The starting design was a 64-residue helical minibinder, set against a phosphotyrosine protein phosphatase I domain-containing protein from Actinomycetota. Every structure and effect described here was computed, and no binding was measured.

Target sequence: MGRILLVCTGNICRSPMAEAFVRHELDQRGIGGISVESSGVSGWQDSPPTSEAADVLREYGLDVSEHRARRLDRTMVESAELVVGLSAEHRDAVADLVPQAATRTFTLKELVHLLEVAAAEPTDGDPERTLRSSVRAAAARRESDPSFRLRDEDVADPVGLGIETYRAAAWEIEDLSRRMVAGLFPDVDRVRAIREEGLQGGRSNDRLREEGETG

Starting binder sequence: MTEREAAARYYRESLEVAAENGVSTQEELGYFGDFMEEARRTGDDDEAFQRLIAALRRLRERRR

Here is the predicted structure of the unmutated complex.
Amino acid sequence: MGRILLVCTGNICRSPMAEAFVRHELDQRGIGGISVESSGVSGWQDSPPTSEAADVLREYGLDVSEHRARRLDRTMVESAELVVGLSAEHRDAVADLVPQAATRTFTLKELVHLLEVAAAEPTDGDPERTLRSSVRAAAARRESDPSFRLRDEDVADPVGLGIETYRAAAWEIEDLSRRMVAGLFPDVDRVRAIREEGLQGGRSNDRLREEGETG
Amino acid sequence: MTEREAAARYYRESLEVAAENGVSTQEELGYFGDFMEEARRTGDDDEAFQRLIAALRRLRERRR
């Protein structure tokens, strides 16, 4: 059983949204054997999601009424193959709590970017092994380019700003979650395209973007 | 085309402009909320969006 842990501050808005969207996308792709959970660095144990977050998720047909906030602890981090923070602060808090988890802890935006440029092994139908392989590839890509930085890798917190900002946050989290799942569990054509770009990376900057996306 | 899909394109575009101008995503979200409120009130999405974009670019100038 592979485990993905989403982390924000309170575990009442952003990370319950991400949990719901990631779980939904896994279900839509028929990917079993992966559990998705969430927690908050300062999580208010047993608090429900904000009413705005729940309302907006219902617009997507998702029900999080059973979600209860949990405070992040070492056991959650240690048992997860992948930890995803909604902001750099959340990623750093995870690494402070469990330093050896740093190599498998990313922000959501960072991870999506790394997965979209990293080569991963084609899956053999074992989701947990595929998850670990994808996480290793993303970590290796991050390590190989120490100058890599997104200008702002945070998903903004809509709490206190009004329902339209929750809709914006939900849209962004949905988009990133779908892209994250696609990158973590790549199909054969995507892996081939990434590898062809990687093999040409040392010389491809000057001309030839080969498009090997033949179906 | 749904209103959600149209609003999503506006947010994606405004995030790109914010990034280009060194505006944090948290700060941009506040401006985006104001844009959505204005667009709903006036019914003129394009004018409201242009004001959002101008505001984001003006923030870069103040920060130098």

The binder met the target with its first two helices. On helix 1, R4 lay against target Y60, A8 and R12 against target W171, and Y11 across target A168, W171 and E172. On helix 2, T25 sat by target D152, Q26 hydrogen-bonded to the backbone of target D157, and L29 nestled among target A156, P158, L161 and T165. Farther along, F32 covered target A168, while M36 leaned on target E164 and R40 formed a salt bridge with it. Each new design was made from the best so far, the incumbent, and compared with it.

The first mutation, A7G, was predicted to improve binding. The alanine in helix 1 had made no lasting contact, whereas the glycine grazed target W171, and binder R4 gained a hydrogen bond to the backbone of target E59. Glycine usually costs a helix some stability, but removing the methyl group may have let this one settle closer to the target. The design became the incumbent.

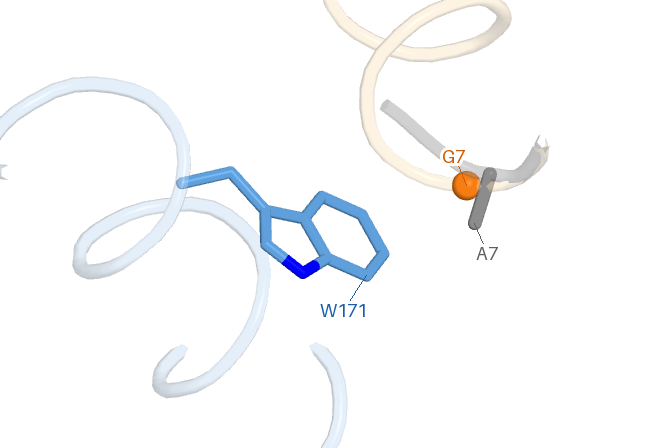
A7G beside target W171, with the old side chain in gray, the new one in orange and target residues in blue. The close-ups each come from a single predicted structure, whose polar contacts are dashed; the text follows the consensus of the predictions, so the two can differ.

With G30P, predicted affinity increased. The glycine in helix 2 had no regular partner, but the proline ring brushed target L161, and the backbone of binder A19 gained a hydrogen bond to target R151. Proline often disturbs a helix; here it may have offered the leucine a little nonpolar surface or adjusted the helix usefully. P30 joined G7 in the incumbent.

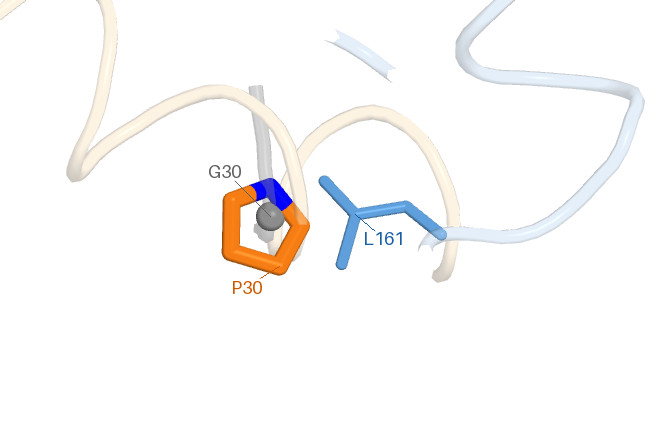
G30P beside target L161.

I53L left predicted affinity about the same. This position lay in helix 3, and neither of the similar hydrophobic side chains held a contact with the target. The hydrogen bond from binder A19 to target R151 disappeared at no evident cost, and the incumbent stayed.

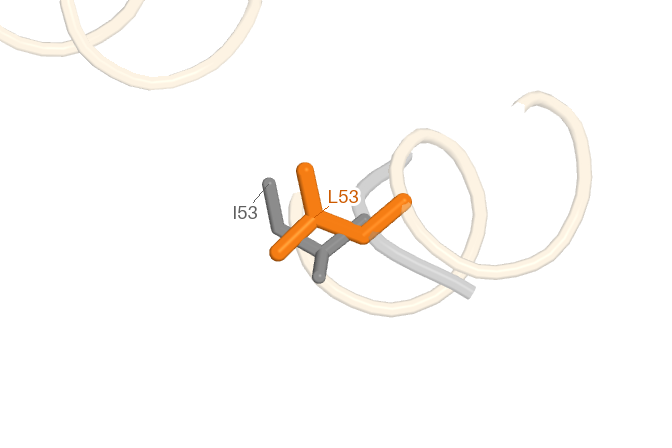
I53L, with no target residue close enough to be drawn.

A8V/Q26N was predicted to destabilize the complex severely. Binder A8 had rested on target W171, and Q26 had lain along target A156 and D157, hydrogen-bonding to the latter's backbone. The mutant could not be placed reliably, so its contacts were unknown. Branched valine may have crowded the tryptophan, or the shorter asparagine may have failed to reach the backbone; the pair could not tell these apart.

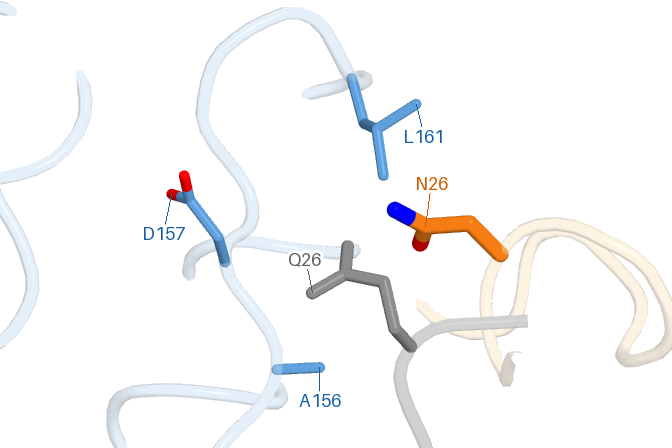
Q26N, laid onto the earlier design's pose, with target A156, D157 and L161.

For Q26H/R40H, predicted affinity fell steeply. Besides replacing the glutamine that bonded to the target loop, this design removed binder R40, which had paired with target E164 despite the nearby positive charge of target R167. No dependable arrangement emerged. Histidine is less flexible than either residue and mostly uncharged at neutral pH, so it could have been a poor substitute at either site.

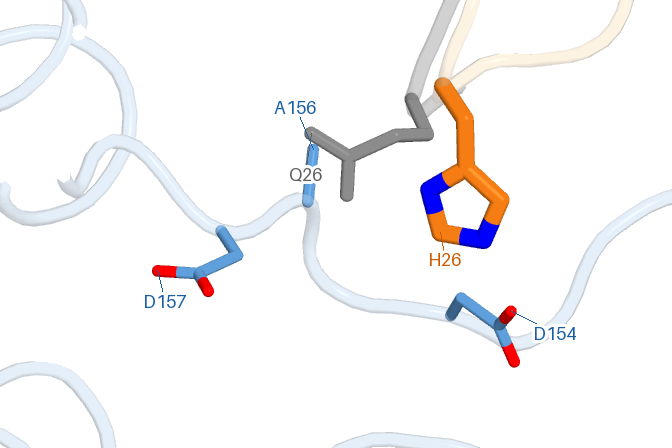
Q26H, laid onto the earlier design's pose, with target D154, A156 and D157.

R4N/E37R made little difference to predicted binding. Binder R4 had hydrogen-bonded to the backbone of target E59 and lain against target Y60 and W171; the asparagine engaged only W171, adding a hydrogen bond to it. On helix 2, E37 had just reached target E164, a like charge, whereas the arginine lay against it and formed a salt bridge. A gain may have offset a loss, or both changes may have been minor. Neither was kept.

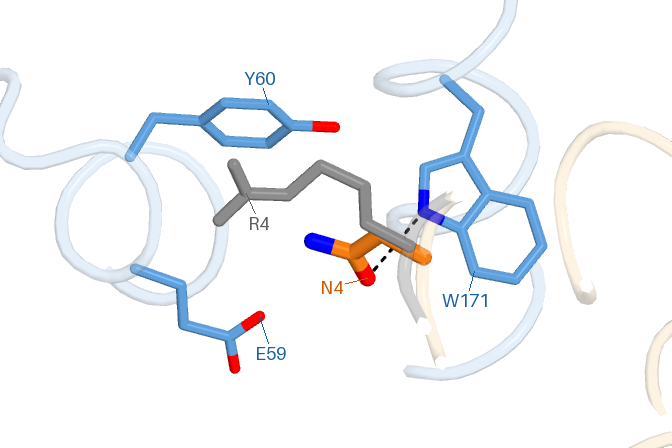
R4N with target E59, Y60 and W171.

L15Y was predicted to impair binding heavily. The leucine in helix 1 had made only glancing contact with target K109 and E172, and with tyrosine the binder's position became uncertain. A light contact need not mean spare room: the rigid ring may have been too large for the space by these charged residues.

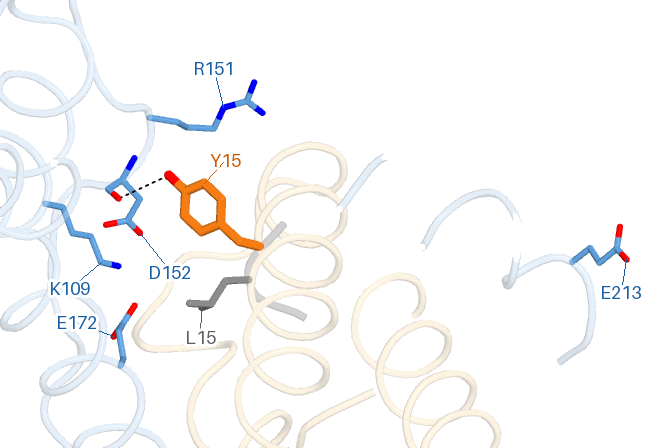
L15Y with target K109, R151, D152, E172 and E213.

A large drop in predicted affinity followed R4Y/G33L. Tyrosine replaced the arginine that reached target E59, Y60 and W171, and leucine replaced a helix 2 glycine that skimmed target E164 and T165. The complex could not be modelled with confidence. A glycine facing the target leaves little clearance, so crowding by leucine was plausible, but the tyrosine could also have been responsible.

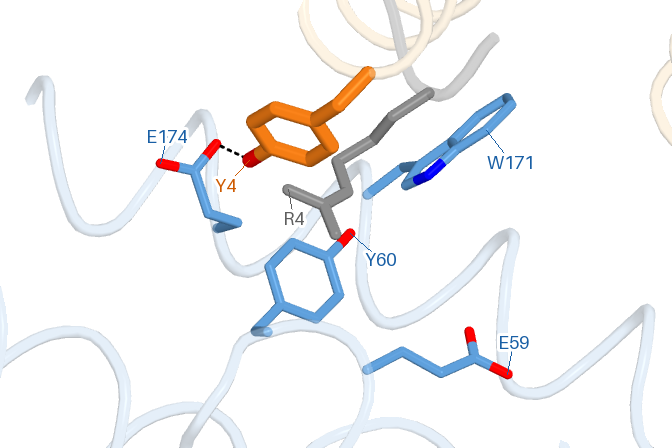
R4Y with target E59, Y60, W171 and E174.

A8D was predicted to destabilize the complex strongly. The aspartate still lay against target W171, as the alanine had, so the contact persisted while its chemistry changed. A carboxylate pressed against an indole ring gives up water for little in return, which probably explained why a small nonpolar group suited this spot better.

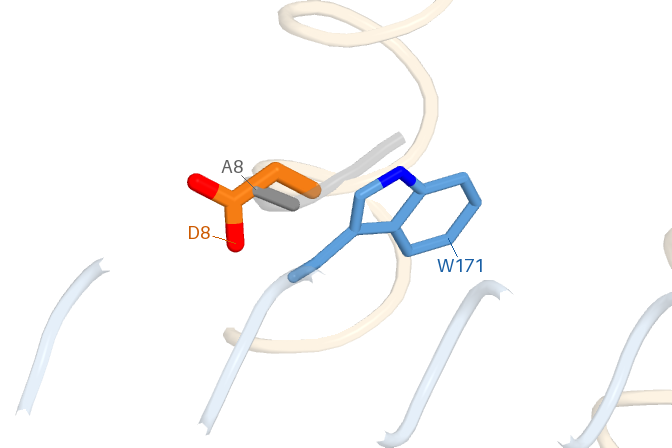
A8D beside target W171.

L29F, too, greatly decreased predicted affinity. The leucine had fitted among target A156, P158, L161 and T165, a largely nonpolar patch where loop meets helix. Phenylalanine kept the hydrophobic character, yet left no trustworthy placement. The patch seemed to select for shape, with a broad, flat ring unable to stand in for leucine.

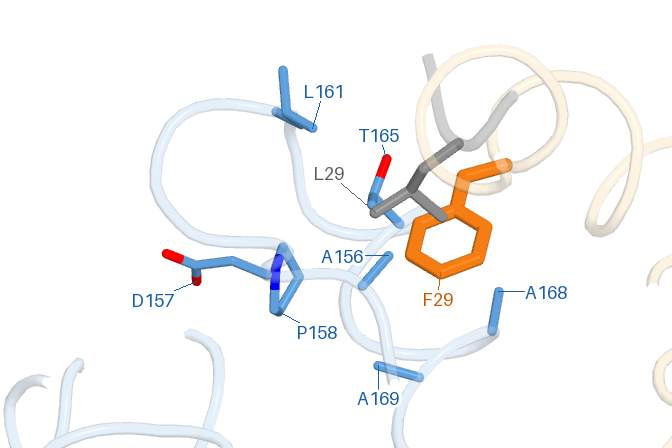
L29F with target A156, D157, P158, L161, T165, A168 and A169.

Predicted binding was essentially unchanged by E20L. The glutamate in helix 1 had only brushed target R151; the leucine had no stable contact, and the hydrogen bond from binder A19 to that arginine lapsed. The glutamate had apparently contributed little, and the incumbent stood.

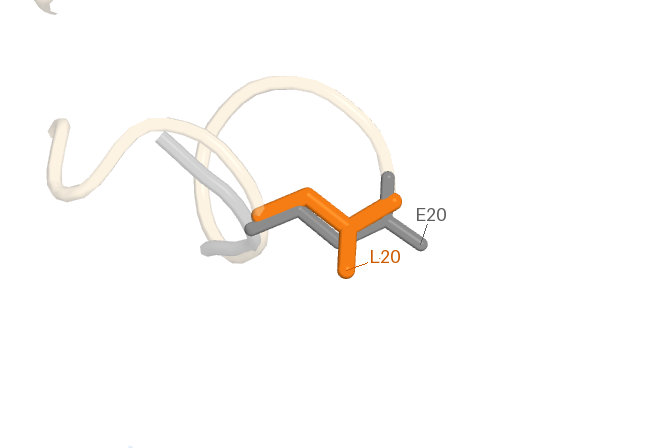
E20L, with no target residue close enough to be drawn.

L15F was predicted to impair binding sharply. As with tyrosine, the leucine's light contact with target K109 and E172 gave way to a complex of uncertain geometry. Because phenylalanine lacks the hydroxyl, the two results together pointed to the aromatic ring's bulk as the likely problem.

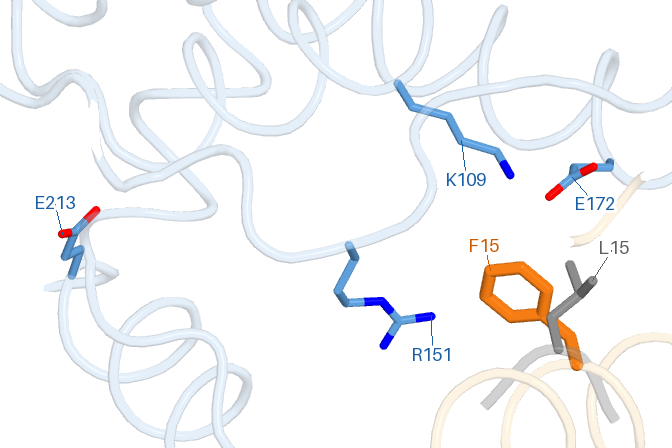
L15F with target K109, R151, E172 and E213.

E37K had no appreciable effect on predicted affinity. The lysine made fuller contact with target E164 than the glutamate had, but formed no salt bridge, and binder A19 lost its hydrogen bond to target R151. Reversing a charge near an acidic residue was not enough, perhaps because water screened the interaction. The mutation was not retained.

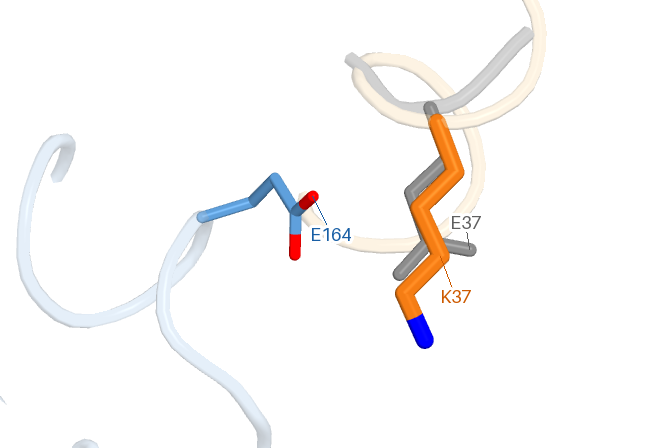
E37K beside target E164.

With Y11H, predicted affinity decreased markedly. The tyrosine had covered target A168 and E172, whereas the histidine lay against W171 and E172, and the binder shifted. Binder L29 now reached target A168, while R4 left target E59, Y60 and W171 for target R178, a like charge. The larger tyrosine ring probably helped hold helix 1 in register.

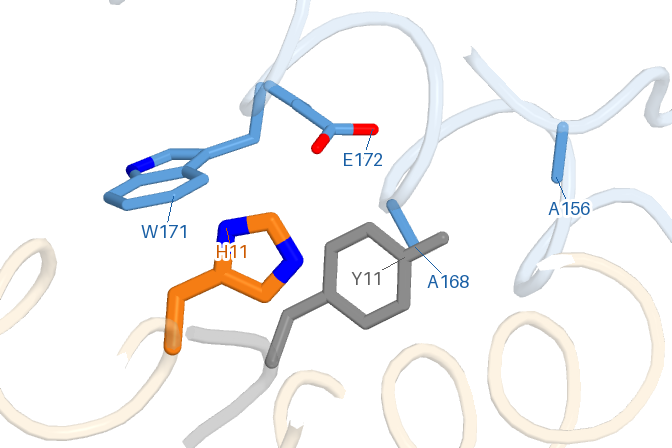
Y11H with target A156, A168, W171 and E172.

L15V/E37L was predicted neither to stabilize nor to destabilize the complex noticeably. The valine lost the leucine's slight contact with target K109 and E172, while L37 rested more fully on target E164 than the glutamate had. Binder A19 lost its hydrogen bond to target R151, and T25 its contact with target A156. At least in this pairing, position 15 tolerated a smaller side chain, consistent with a limit on bulk. The incumbent remained.

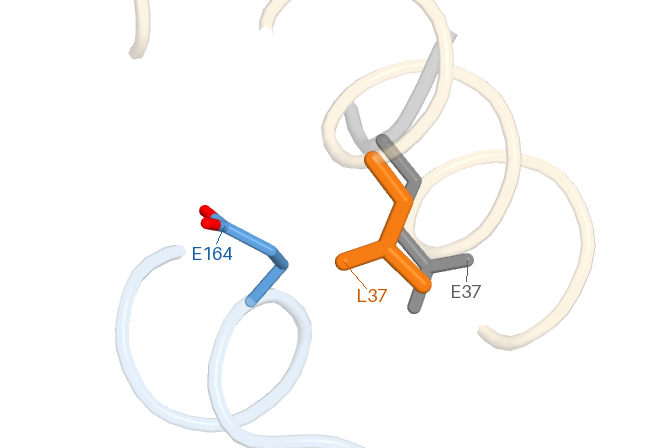
E37L beside target E164.

F32L/R40Q was predicted to impair binding severely. Binder F32 had spanned target A168 and W171, and R40 had supplied a salt bridge to target E164. The mutant had no reliable placement. Leucine offers less surface than phenylalanine and glutamine has no charge, so either could have mattered. Both designs that replaced R40 fared badly, but each carried another mutation.

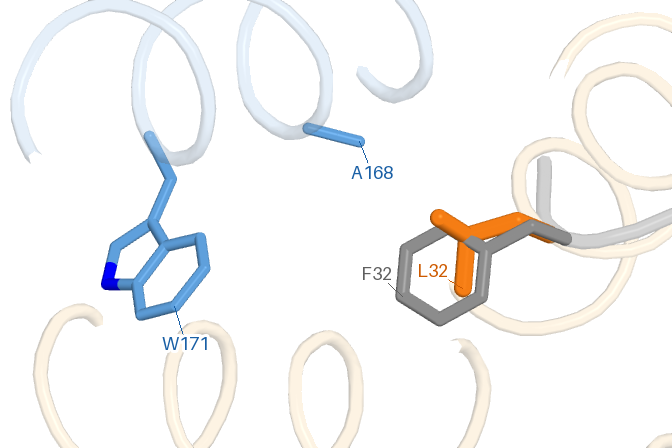
F32L with target A168 and W171.

E20D/T25P was predicted to stabilize the complex. Where the glutamate had merely grazed target R151, the shorter aspartate formed a salt bridge with it. Binder T25 had hydrogen-bonded to target D152 through both backbone and side chain and had touched target A156; the proline simply rested against D152. Better charge pairing may have outweighed the lost hydrogen bonds, or proline may have steadied the beginning of helix 2. Their contributions could not be separated, and both entered the incumbent.

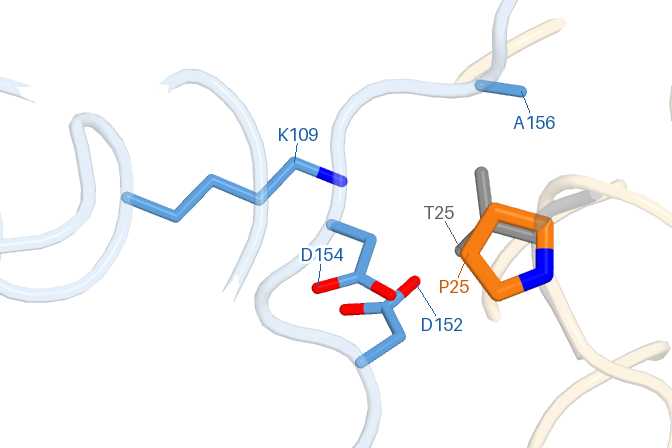
T25P with target K109, D152, D154 and A156.

D20R brought a large decrease in predicted affinity. The salt bridge to target R151 vanished, the new arginine found no lasting partner, and binder A19 lost contact with R151 as well. Since neutral leucine had been tolerated here earlier, repulsion between the arginines probably added to the loss of the bridge. The incumbent was kept.

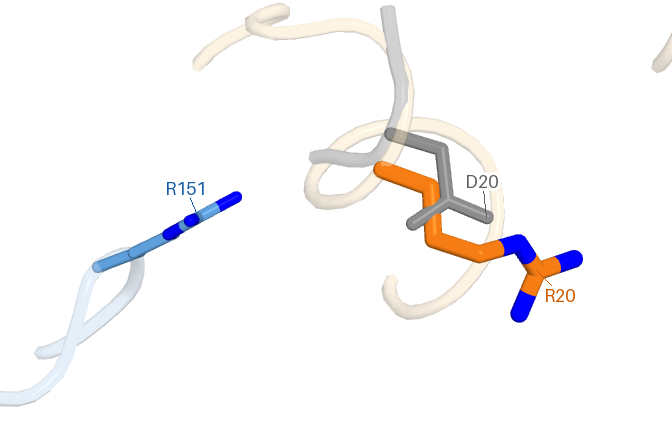
D20R beside target R151.

The best design overall therefore carried A7G/E20D/T25P/G30P. It was predicted to bind far better than the starting design, and its interface was modelled with confidence.

Final binder sequence: MTEREAGARYYRESLEVAADNGVSPQEELPYFGDFMEEARRTGDDDEAFQRLIAALRRLRERRR

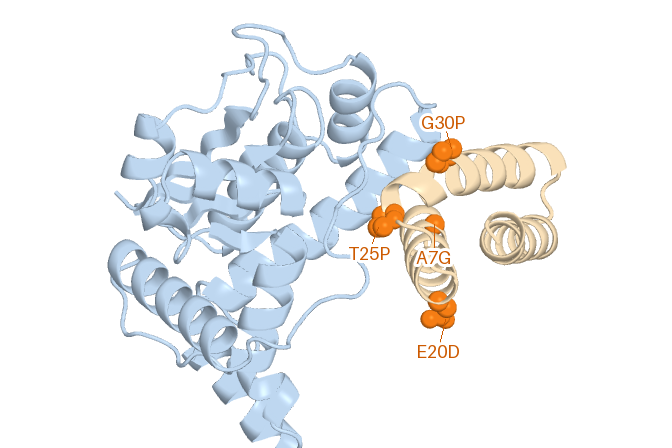
The final complex, with the target in pale blue, the binder in pale orange and side chains that differ from the start as orange spheres.

For this target, the predictions favored a close fit along the helix bearing E164, A168 and W171 and against the neighboring loop. On the binder, that meant small, uncharged residues at 7 and 8 beside target W171, tyrosine at 11 over target A168 and E172, leucine at 29 in the nonpolar patch, and proline at 30 by target L161. Near target R151 they favored aspartate at 20, whose gain came together with proline at 25. Binder Q26 at the loop backbone, F32 over target A168 and W171, R40 at target E164 and the close-lying G33 appeared worth preserving, though each was changed only in a pair. Binder position 37 accepted varied side chains without benefit. The predictions argued against aromatic rings at binder positions 15 and 29, a negative charge at 8, histidine at 11, and a positive charge at 20 facing target R151.